Designing a minibinder against 5-carboxymethyl-2-hydroxymuconate isomerase

The target, from Rhodobacterales, has this sequence: MPNVKLFIDQTQYGQVEQGVSALLPELRDLLCRTLSVGPGACQIAVMPVMGLPDQPPINVEMQLMPKDGRTPDMLRQAGMDLRACLHAATGLHVAVRISALDPASYIALK

The starting binder, 67 residues long, is: NSPQFDQSVRNIREYILELKRSGEAGTEHGKFAIELLFRVLPAQARAYGATAPAEARADLERVVRSS

Predicted starting complex, target first:
């Protein structure tokens, strides 16, 4: 159920897209191991965007359902690991934001 | 090695050194993080090309073990 979007500044996108693309299976494996889900439950997409030049060129948003065991410490560590891998691959500053979905109102038609 | 692969190796090296300086390299999380960083290496070799990827890996492994 984790939904991950990688927003990459369009001016940097061409330089890093091959490395990021090659890394996606490893990022999915990280999420599957950390969140105890199968690979079919993890969605990762990469999108070029226009952004301000003084902001992090890579922004990661992750949305997921709350569950027992998905503690704030565990999610923080998963976010730090995503950030480290993407920075290692790209050399670019990475920001990560993780939010829980509200089971009472969230609708997904897969 | 391609310049992009060499840059990735340098980035990985610096992150490992930071984990060691912070005292995190020996923790459960630090060991997991290092494992993930080593997975970046073959991904970058596939994307950009590397002539000596095994040597680069061996060098990084020495950094992990150094005191």
């Amino acid at each position: 159920m984790p939904n991950v979007k990688l927003f990459i500044d369009q001016t940097q996108y061409g330089q890093v897209e091959q490395g990021v693309s090659a890394l996606l299976p490893e990022l999915r494996d990280l999420l599957c191991r950390t969140l105890s889900v199968g690979p079919g439950a993890c969605q990762i997409a990469v999108m070029p965007v226009m952004g301000l030049p003084d902001q992090p060129p890579i922004n990661v948003e992750m949305q997921l359902m709350p569950k027992d065991g998905r503690t704030p410490d565990m999610l923080r560590q998963a976010g730090m690991d995503l950030r480290a891998c993407l920075h290692a691959a790209t050399g670019l500053h990475v920001a990560v934001r993780i939010s829980a979905l509200d089971p009472a109102s969230y609708i997904a038609l897969k | 090695n391609s310049p992009q692969f060499d840059q990735s190796v340098r980035n990985i090296r610096e992150y490992i050194l930071e984990l060691k300086r912070s005292g995190e390299a020996g923790t459960e999380h630090g060991k997991f993080a290092i494992e993930l960083l080593f997975r970046v290496l073959p991904a970058q070799a596939r994307a950009y090309g590397a002539t000596a990827p095994a040597e680069a890996r061996a060098d990084l492994e020495r950094v992990v073990r150094s005191s």

The site lies mainly on two helical stretches of the target, Gln15 to Arg33 and Gln77 to Thr90. It combines small or nonpolar residues (Gly19, Ala22, Leu23, Leu30, Ala84, Cys85, Ala88, Ala89) with charged ones (Glu26, Asp29, Arg33, Asp81). The binder's second helix supplies most of the contacts, while its first reaches the region around target Ala88. Every structure and outcome here comes from computational prediction, not laboratory measurement. Each step modifies the current lead, the best design so far, and is judged against it.

Step 1. Ala47Phe enlarges a residue on the binder's second helix that rests against target Gln18. Under this substitution, predicted affinity drops sharply, and the starting design remains the lead. The ring touches target Gln18 and Gly19, while binder Asn11 loses its hydrogen bond to target Ala88 and binder Val40 leaves target Ala89. The helices may sit too close here to fit a ring without shifting.

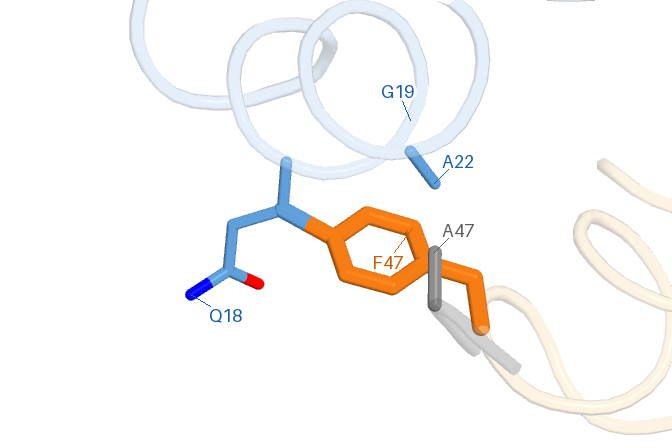
Ala47Phe beside target Gln18, Gly19 and Ala22, with the old side chain gray, the new one orange and target residues blue. Throughout, dashed lines are the polar contacts of just the one model drawn; a bond that most other predictions lack is treated as absent in the text.

Step 2. Asn11Ser and Arg39Tyr come together. Binder Asn11, on the first helix, hydrogen-bonds to the backbone of target His87 and Ala88; binder Arg39, on the second, forms salt bridges with target Glu26 and Asp29. In silico, the pair should lower affinity greatly, and it is discarded. The complex is too uncertain to assign new contacts. Serine has less reach and tyrosine has no positive charge, so either could be responsible.

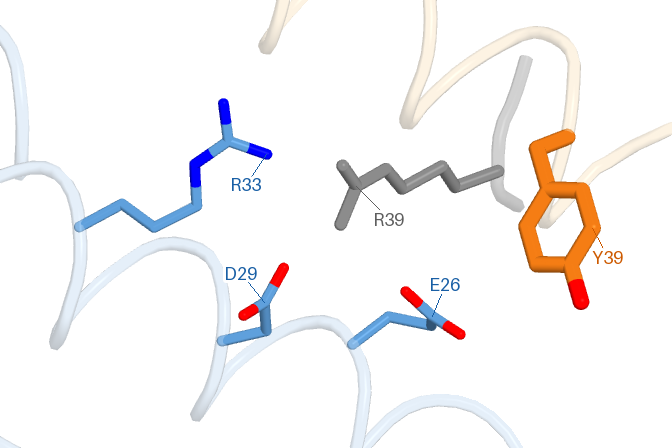
Arg39Tyr with target Glu26, Asp29 and Arg33.

Step 3. Gln44Met replaces a second-helix residue that hydrogen-bonds to the backbone of target Gly19 and touches target Ala89. Should it be adopted, the target is predicted to be held more tightly, so this becomes the current lead. Methionine nestles against target Gly19 and Ala89, and binder Tyr48 gains a hydrogen bond to the Ala89 backbone, although binder Leu37 and Val40 lose some packing. A flexible, nonpolar chain probably suits this glycine and alanine surface better than an amide, which is costly to strip of water.

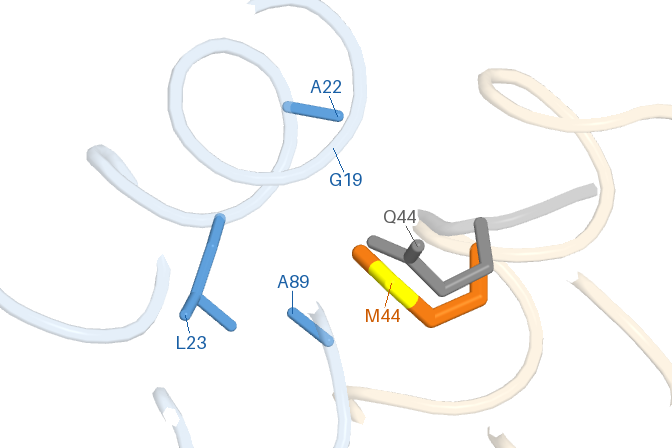
Gln44Met among target Gly19, Ala22, Leu23 and Ala89.

Step 4. Ala47Gln puts a longer, polar side chain where the binder's alanine meets target Gln18. Under it, computed affinity falls steeply, and the lead keeps alanine. Glutamine still touches target Gln18 but finds no new partner, and binder Val40 loses target Cys85. Since both an aromatic and a polar replacement fare badly, size is the likely problem.

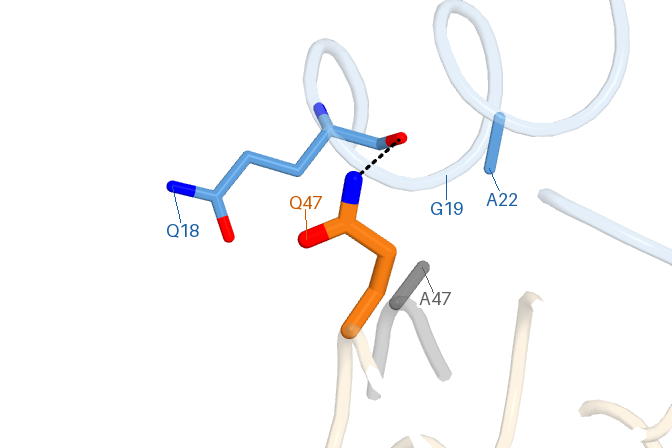
Ala47Gln next to target Gln18, Gly19 and Ala22.

Step 5. Ser8Arg changes a first-helix residue that hydrogen-bonds to the backbone of target Ala88. In silico, it should weaken binding considerably, and it is not kept. Arginine instead touches target Ala89 and bonds to its backbone, while binder Tyr48 loses its own bond there and binder Asn11 loses packing against target His87. The long side chain may be displacing its neighbors.

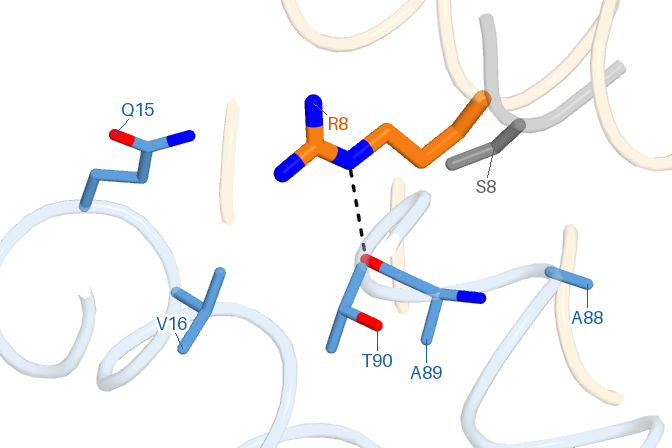
Ser8Arg with target Gln15, Val16, Ala88, Ala89 and Thr90.

Step 6. Tyr15Phe removes the hydroxyl from a first-helix ring that lies against target Ala84. Should it be adopted, the target is expected to be held about equally tightly, so the lead is unchanged. Phenylalanine makes the same contact, suggesting that the hydroxyl contributes little.

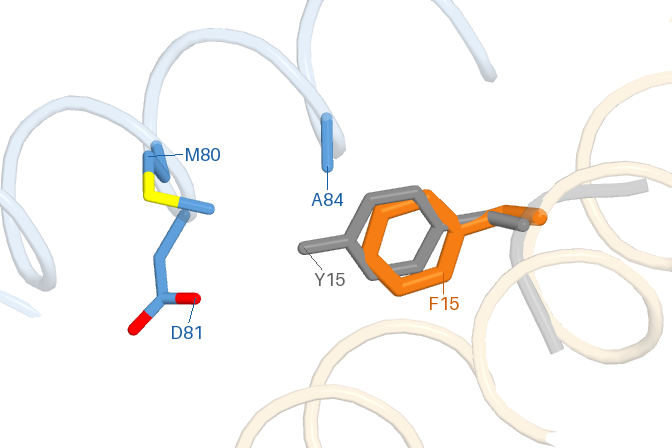
Tyr15Phe near target Met80, Asp81 and Ala84.

Step 7. Ser8Lys again replaces the binder serine that bonds to the backbone of target Ala88. Under this substitution, predicted affinity goes down a long way, and serine stays. No reliable binding arrangement emerges, so contacts cannot explain the loss. Taken with arginine, the result suggests that long, positive side chains fit poorly here.

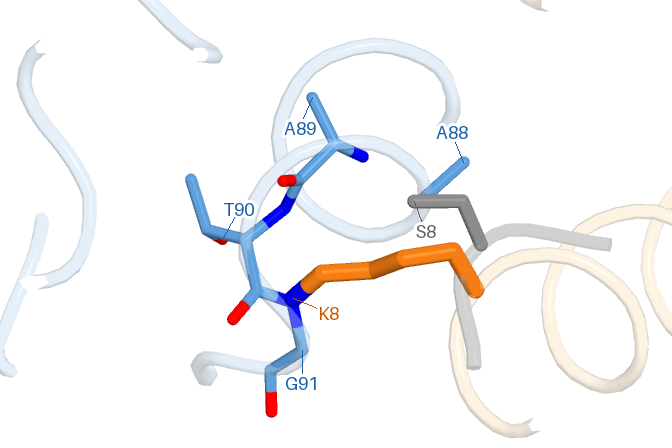
Ser8Lys beside target Ala88, Ala89, Thr90 and Gly91.

Step 8. Phe32Ile exchanges a second-helix ring, which leans on target Leu30 and Arg33, for a branched aliphatic group. In silico, it should lower affinity, and it is set aside. Isoleucine reaches target Arg33 but not Leu30; binder Asn11 also loses its bond to target Ala88, and binder Val40 loses target Cys85. A broad, flat ring probably covers this patch better.

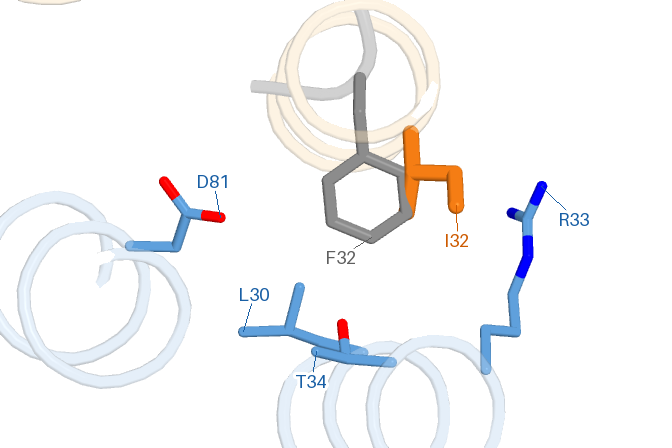
Phe32Ile with target Leu30, Arg33, Thr34 and Asp81.

Step 9. Phe32Tyr adds a hydroxyl to the same binder ring over target Leu30 and Arg33. Should it be adopted, the modelled hold on the target tightens, and it joins Met44 in the current lead. Tyrosine keeps both partners. Target Arg33 loses its salt bridge with binder Glu35, but also its unfavorable closeness to binder Arg39. The hydroxyl shows no hydrogen bond to the target, so the gain is not clearly explained; a ring with a polar edge may simply suit this partly charged patch.

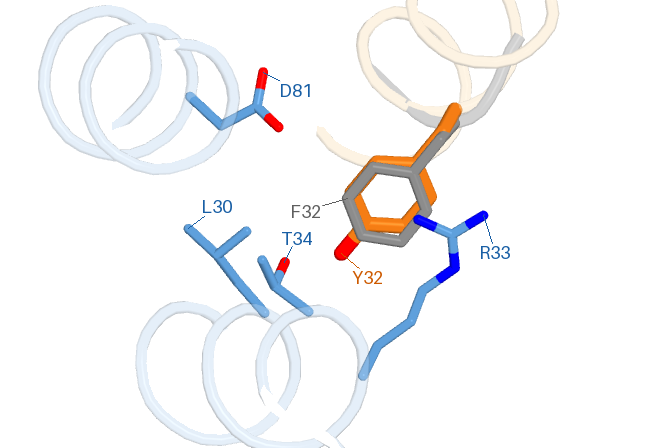
Phe32Tyr with target Leu30, Arg33, Thr34 and Asp81.

Step 10. Ser8Ala and His29Arg are made together. Binder Ser8 bonds to the backbone of target Ala88, while binder His29, on the second helix, touches target Gln77 and Asp81 and hydrogen-bonds to the latter. Under the pair, computed affinity declines markedly, and neither is kept. Alanine only grazes target Ala88, arginine retains only target Gln77, and binder Tyr32 loses target Leu30. This step alone cannot apportion the blame.

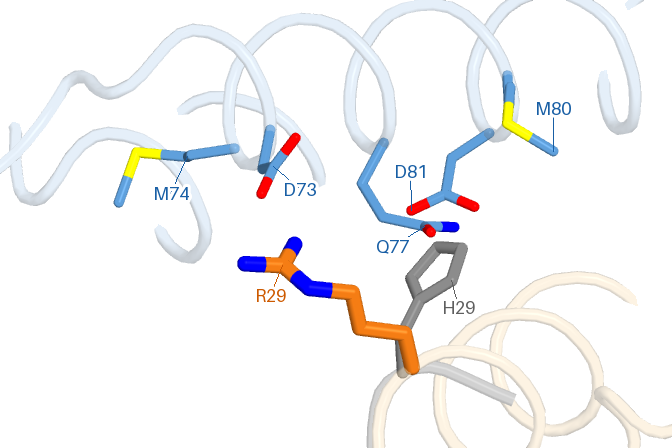
His29Arg among target Asp73, Met74, Gln77, Met80 and Asp81.

Step 11. His29Arg is now made alone, replacing the binder histidine that contacts target Gln77 and Asp81. In silico, it should reduce affinity greatly, so histidine stays. Despite its charge, arginine forms no salt bridge with target Asp81 and touches only Gln77. Binder Tyr32 again loses target Leu30, and binder Arg39 again approaches the like-charged target Arg33. Arginine thus suffices for a large loss, perhaps by unsettling nearby packing, and the effect of Ser8Ala remains unknown.

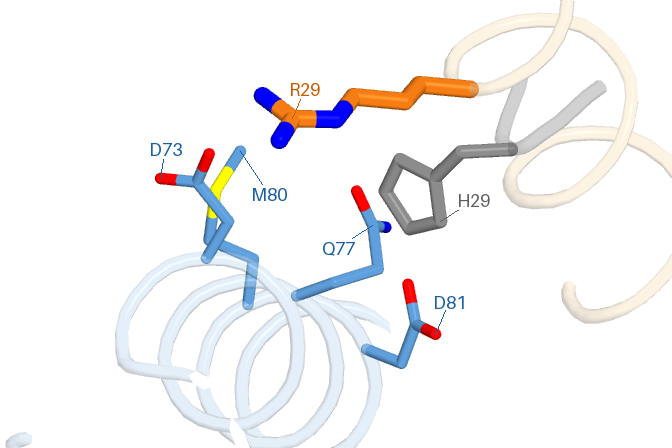
His29Arg near target Asp73, Gln77, Met80 and Asp81.

Step 12. His29Ala trims that binder histidine, with its contacts to target Gln77 and Asp81, to a methyl group. Should it be adopted, the target is predicted to be held about as tightly, and the lead stands. Alanine keeps target Gln77 but loses Asp81, while binder Glu35 regains its salt bridge with target Arg33. The histidine's hydrogen bond appears dispensable, so arginine's trouble probably lies in its own length or charge.

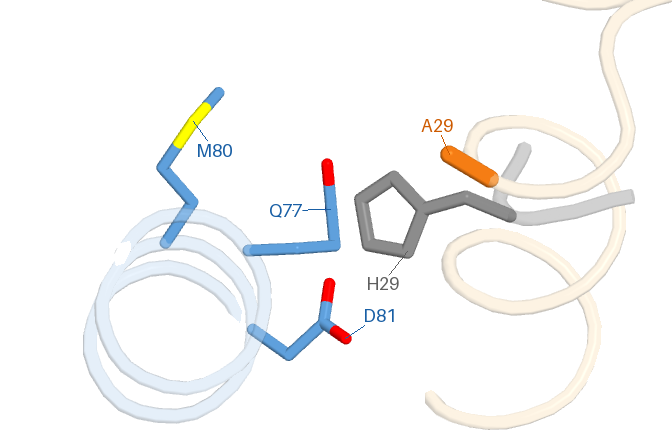
His29Ala with target Gln77, Met80 and Asp81.

Step 13. Tyr32Lys replaces the binder ring covering target Leu30 and Arg33 with a flexible, positive chain. Under it, predicted affinity drops heavily, and tyrosine is retained. Lysine makes no lasting contact with the target, and binder His29 loses target Asp81. Removing the ring likely uncovers the patch, and repulsion from target Arg33 may add to the cost.

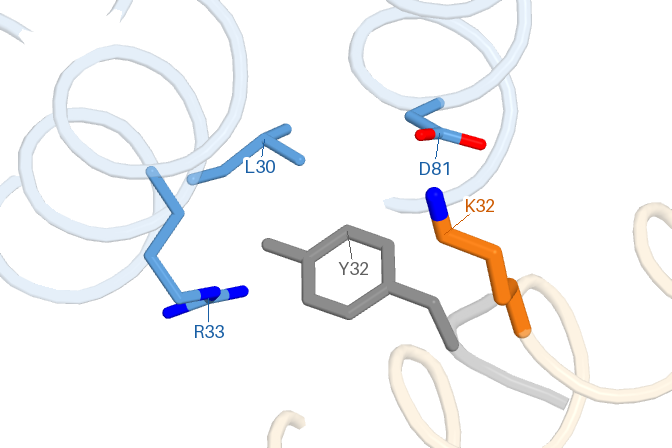
Tyr32Lys with target Leu30, Arg33 and Asp81.

Step 14. Tyr15Arg is paired with Pro42Ala. Binder Tyr15 lies against target Ala84, whereas binder Pro42, within the second helix, has no consistent target contact. In silico, the pair should raise affinity, and both enter the current lead. Arginine only brushes target Ala84, and alanine makes no steady contact. Binder Val40 recovers target Ala88 and Ala89, and binder Glu35 pairs with target Arg33, though a few contacts go, including the bond from binder Ser8. Replacing proline could let the helix sit more regularly, but neither substitution can be credited alone.

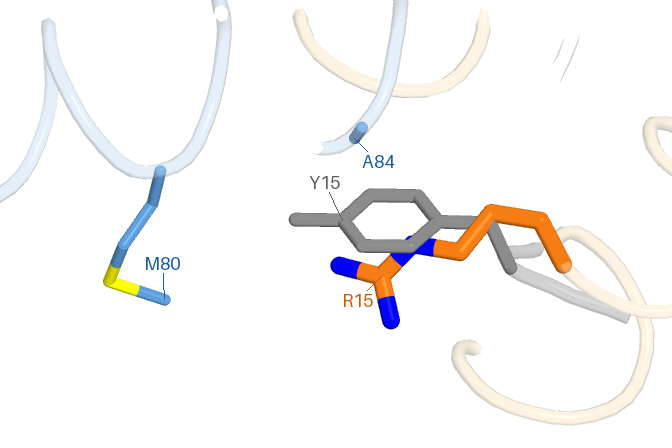
Tyr15Arg beside target Met80 and Ala84.

Step 15. Asn11Arg lengthens the binder residue that touches target Ala88 and bonds to the backbone of His87 and Ala88. Should it be adopted, the expected hold on the target is about the same, so asparagine stays. Arginine keeps those bonds, adds one to the target Ala89 backbone and reaches Gly91, while binder Ser8 and Tyr48 also gain backbone bonds. More contacts need not mean better predicted binding; the cost of immobilizing a long side chain may offset them.

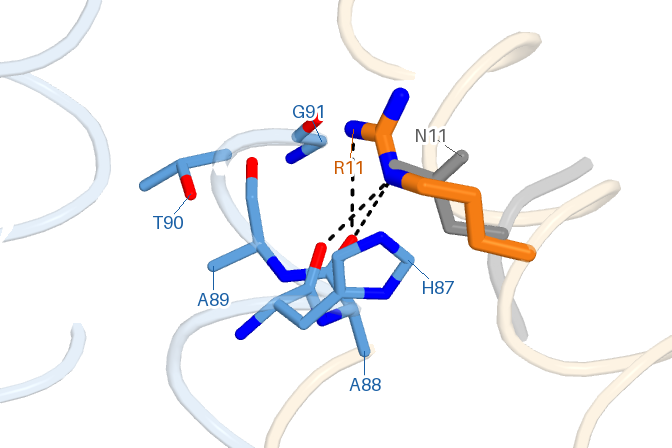
Asn11Arg with target His87, Ala88, Ala89, Thr90 and Gly91.

Step 16. Arg46Leu changes a second-helix residue that only skims target Ala22 and Glu26. Under this substitution, computed affinity holds roughly steady, and the lead is unchanged. Leucine has no persistent target contact, so this position probably lies outside the working interface.

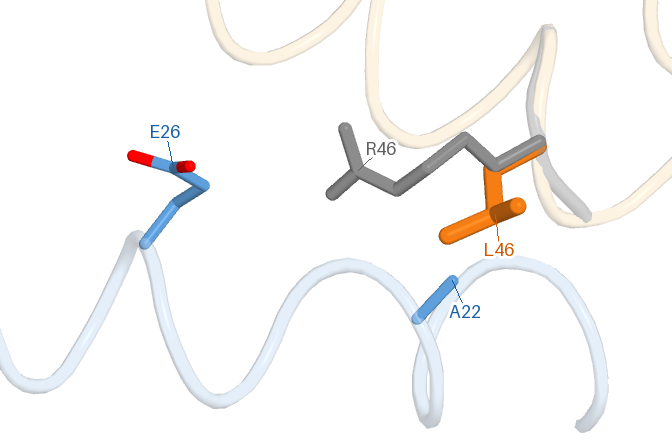
Arg46Leu near target Ala22 and Glu26.

The best design is the lead from step 14, carrying Tyr15Arg, Phe32Tyr, Pro42Ala and Gln44Met. It is predicted to bind far better than the starting design, and its interface is modelled with confidence.

Its sequence is: NSPQFDQSVRNIRERILELKRSGEAGTEHGKYAIELLFRVLAAMARAYGATAPAEARADLERVVRSS

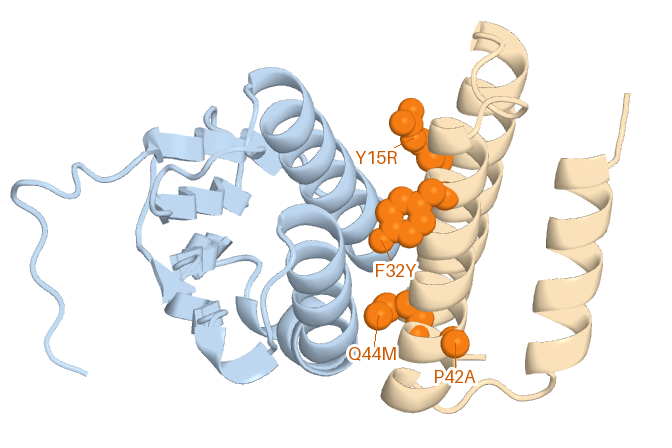
The whole final complex, with the target pale blue, the binder pale orange and side chains that differ from the start as orange spheres.

For this target, the predictions favor a helix with a close-fitting nonpolar face. Binder Leu36, Val40 and Ala43, never varied here, cover target Ala22, Leu23, Leu30, Asp81, Cys85, Ala88 and Ala89. Beside them, methionine is preferred to glutamine at binder position 44, against target Gly19 and Ala89. Binder position 47 does best small, next to target Gln18, with binder Tyr48 lying over target Gln18 and Gly19. Binder position 32 favors an aromatic ring, especially tyrosine, against target Arg33.

Polar contacts flank this face. Binder Glu35 pairs with target Arg33, and binder Arg39 with target Glu26 and Asp29, though neither was changed alone. At binder position 11, asparagine and arginine both bond to the backbone of target His87 and Ala88 and serve about equally. Binder position 15 accepts phenylalanine, 29 accepts alanine and 46 accepts leucine, while Arg15 and Ala42 are supported only as a pair. The predictions argue against larger side chains at binder position 47, arginine or lysine at 8, arginine at 29, isoleucine or lysine at 32, and combining Asn11Ser with Arg39Tyr.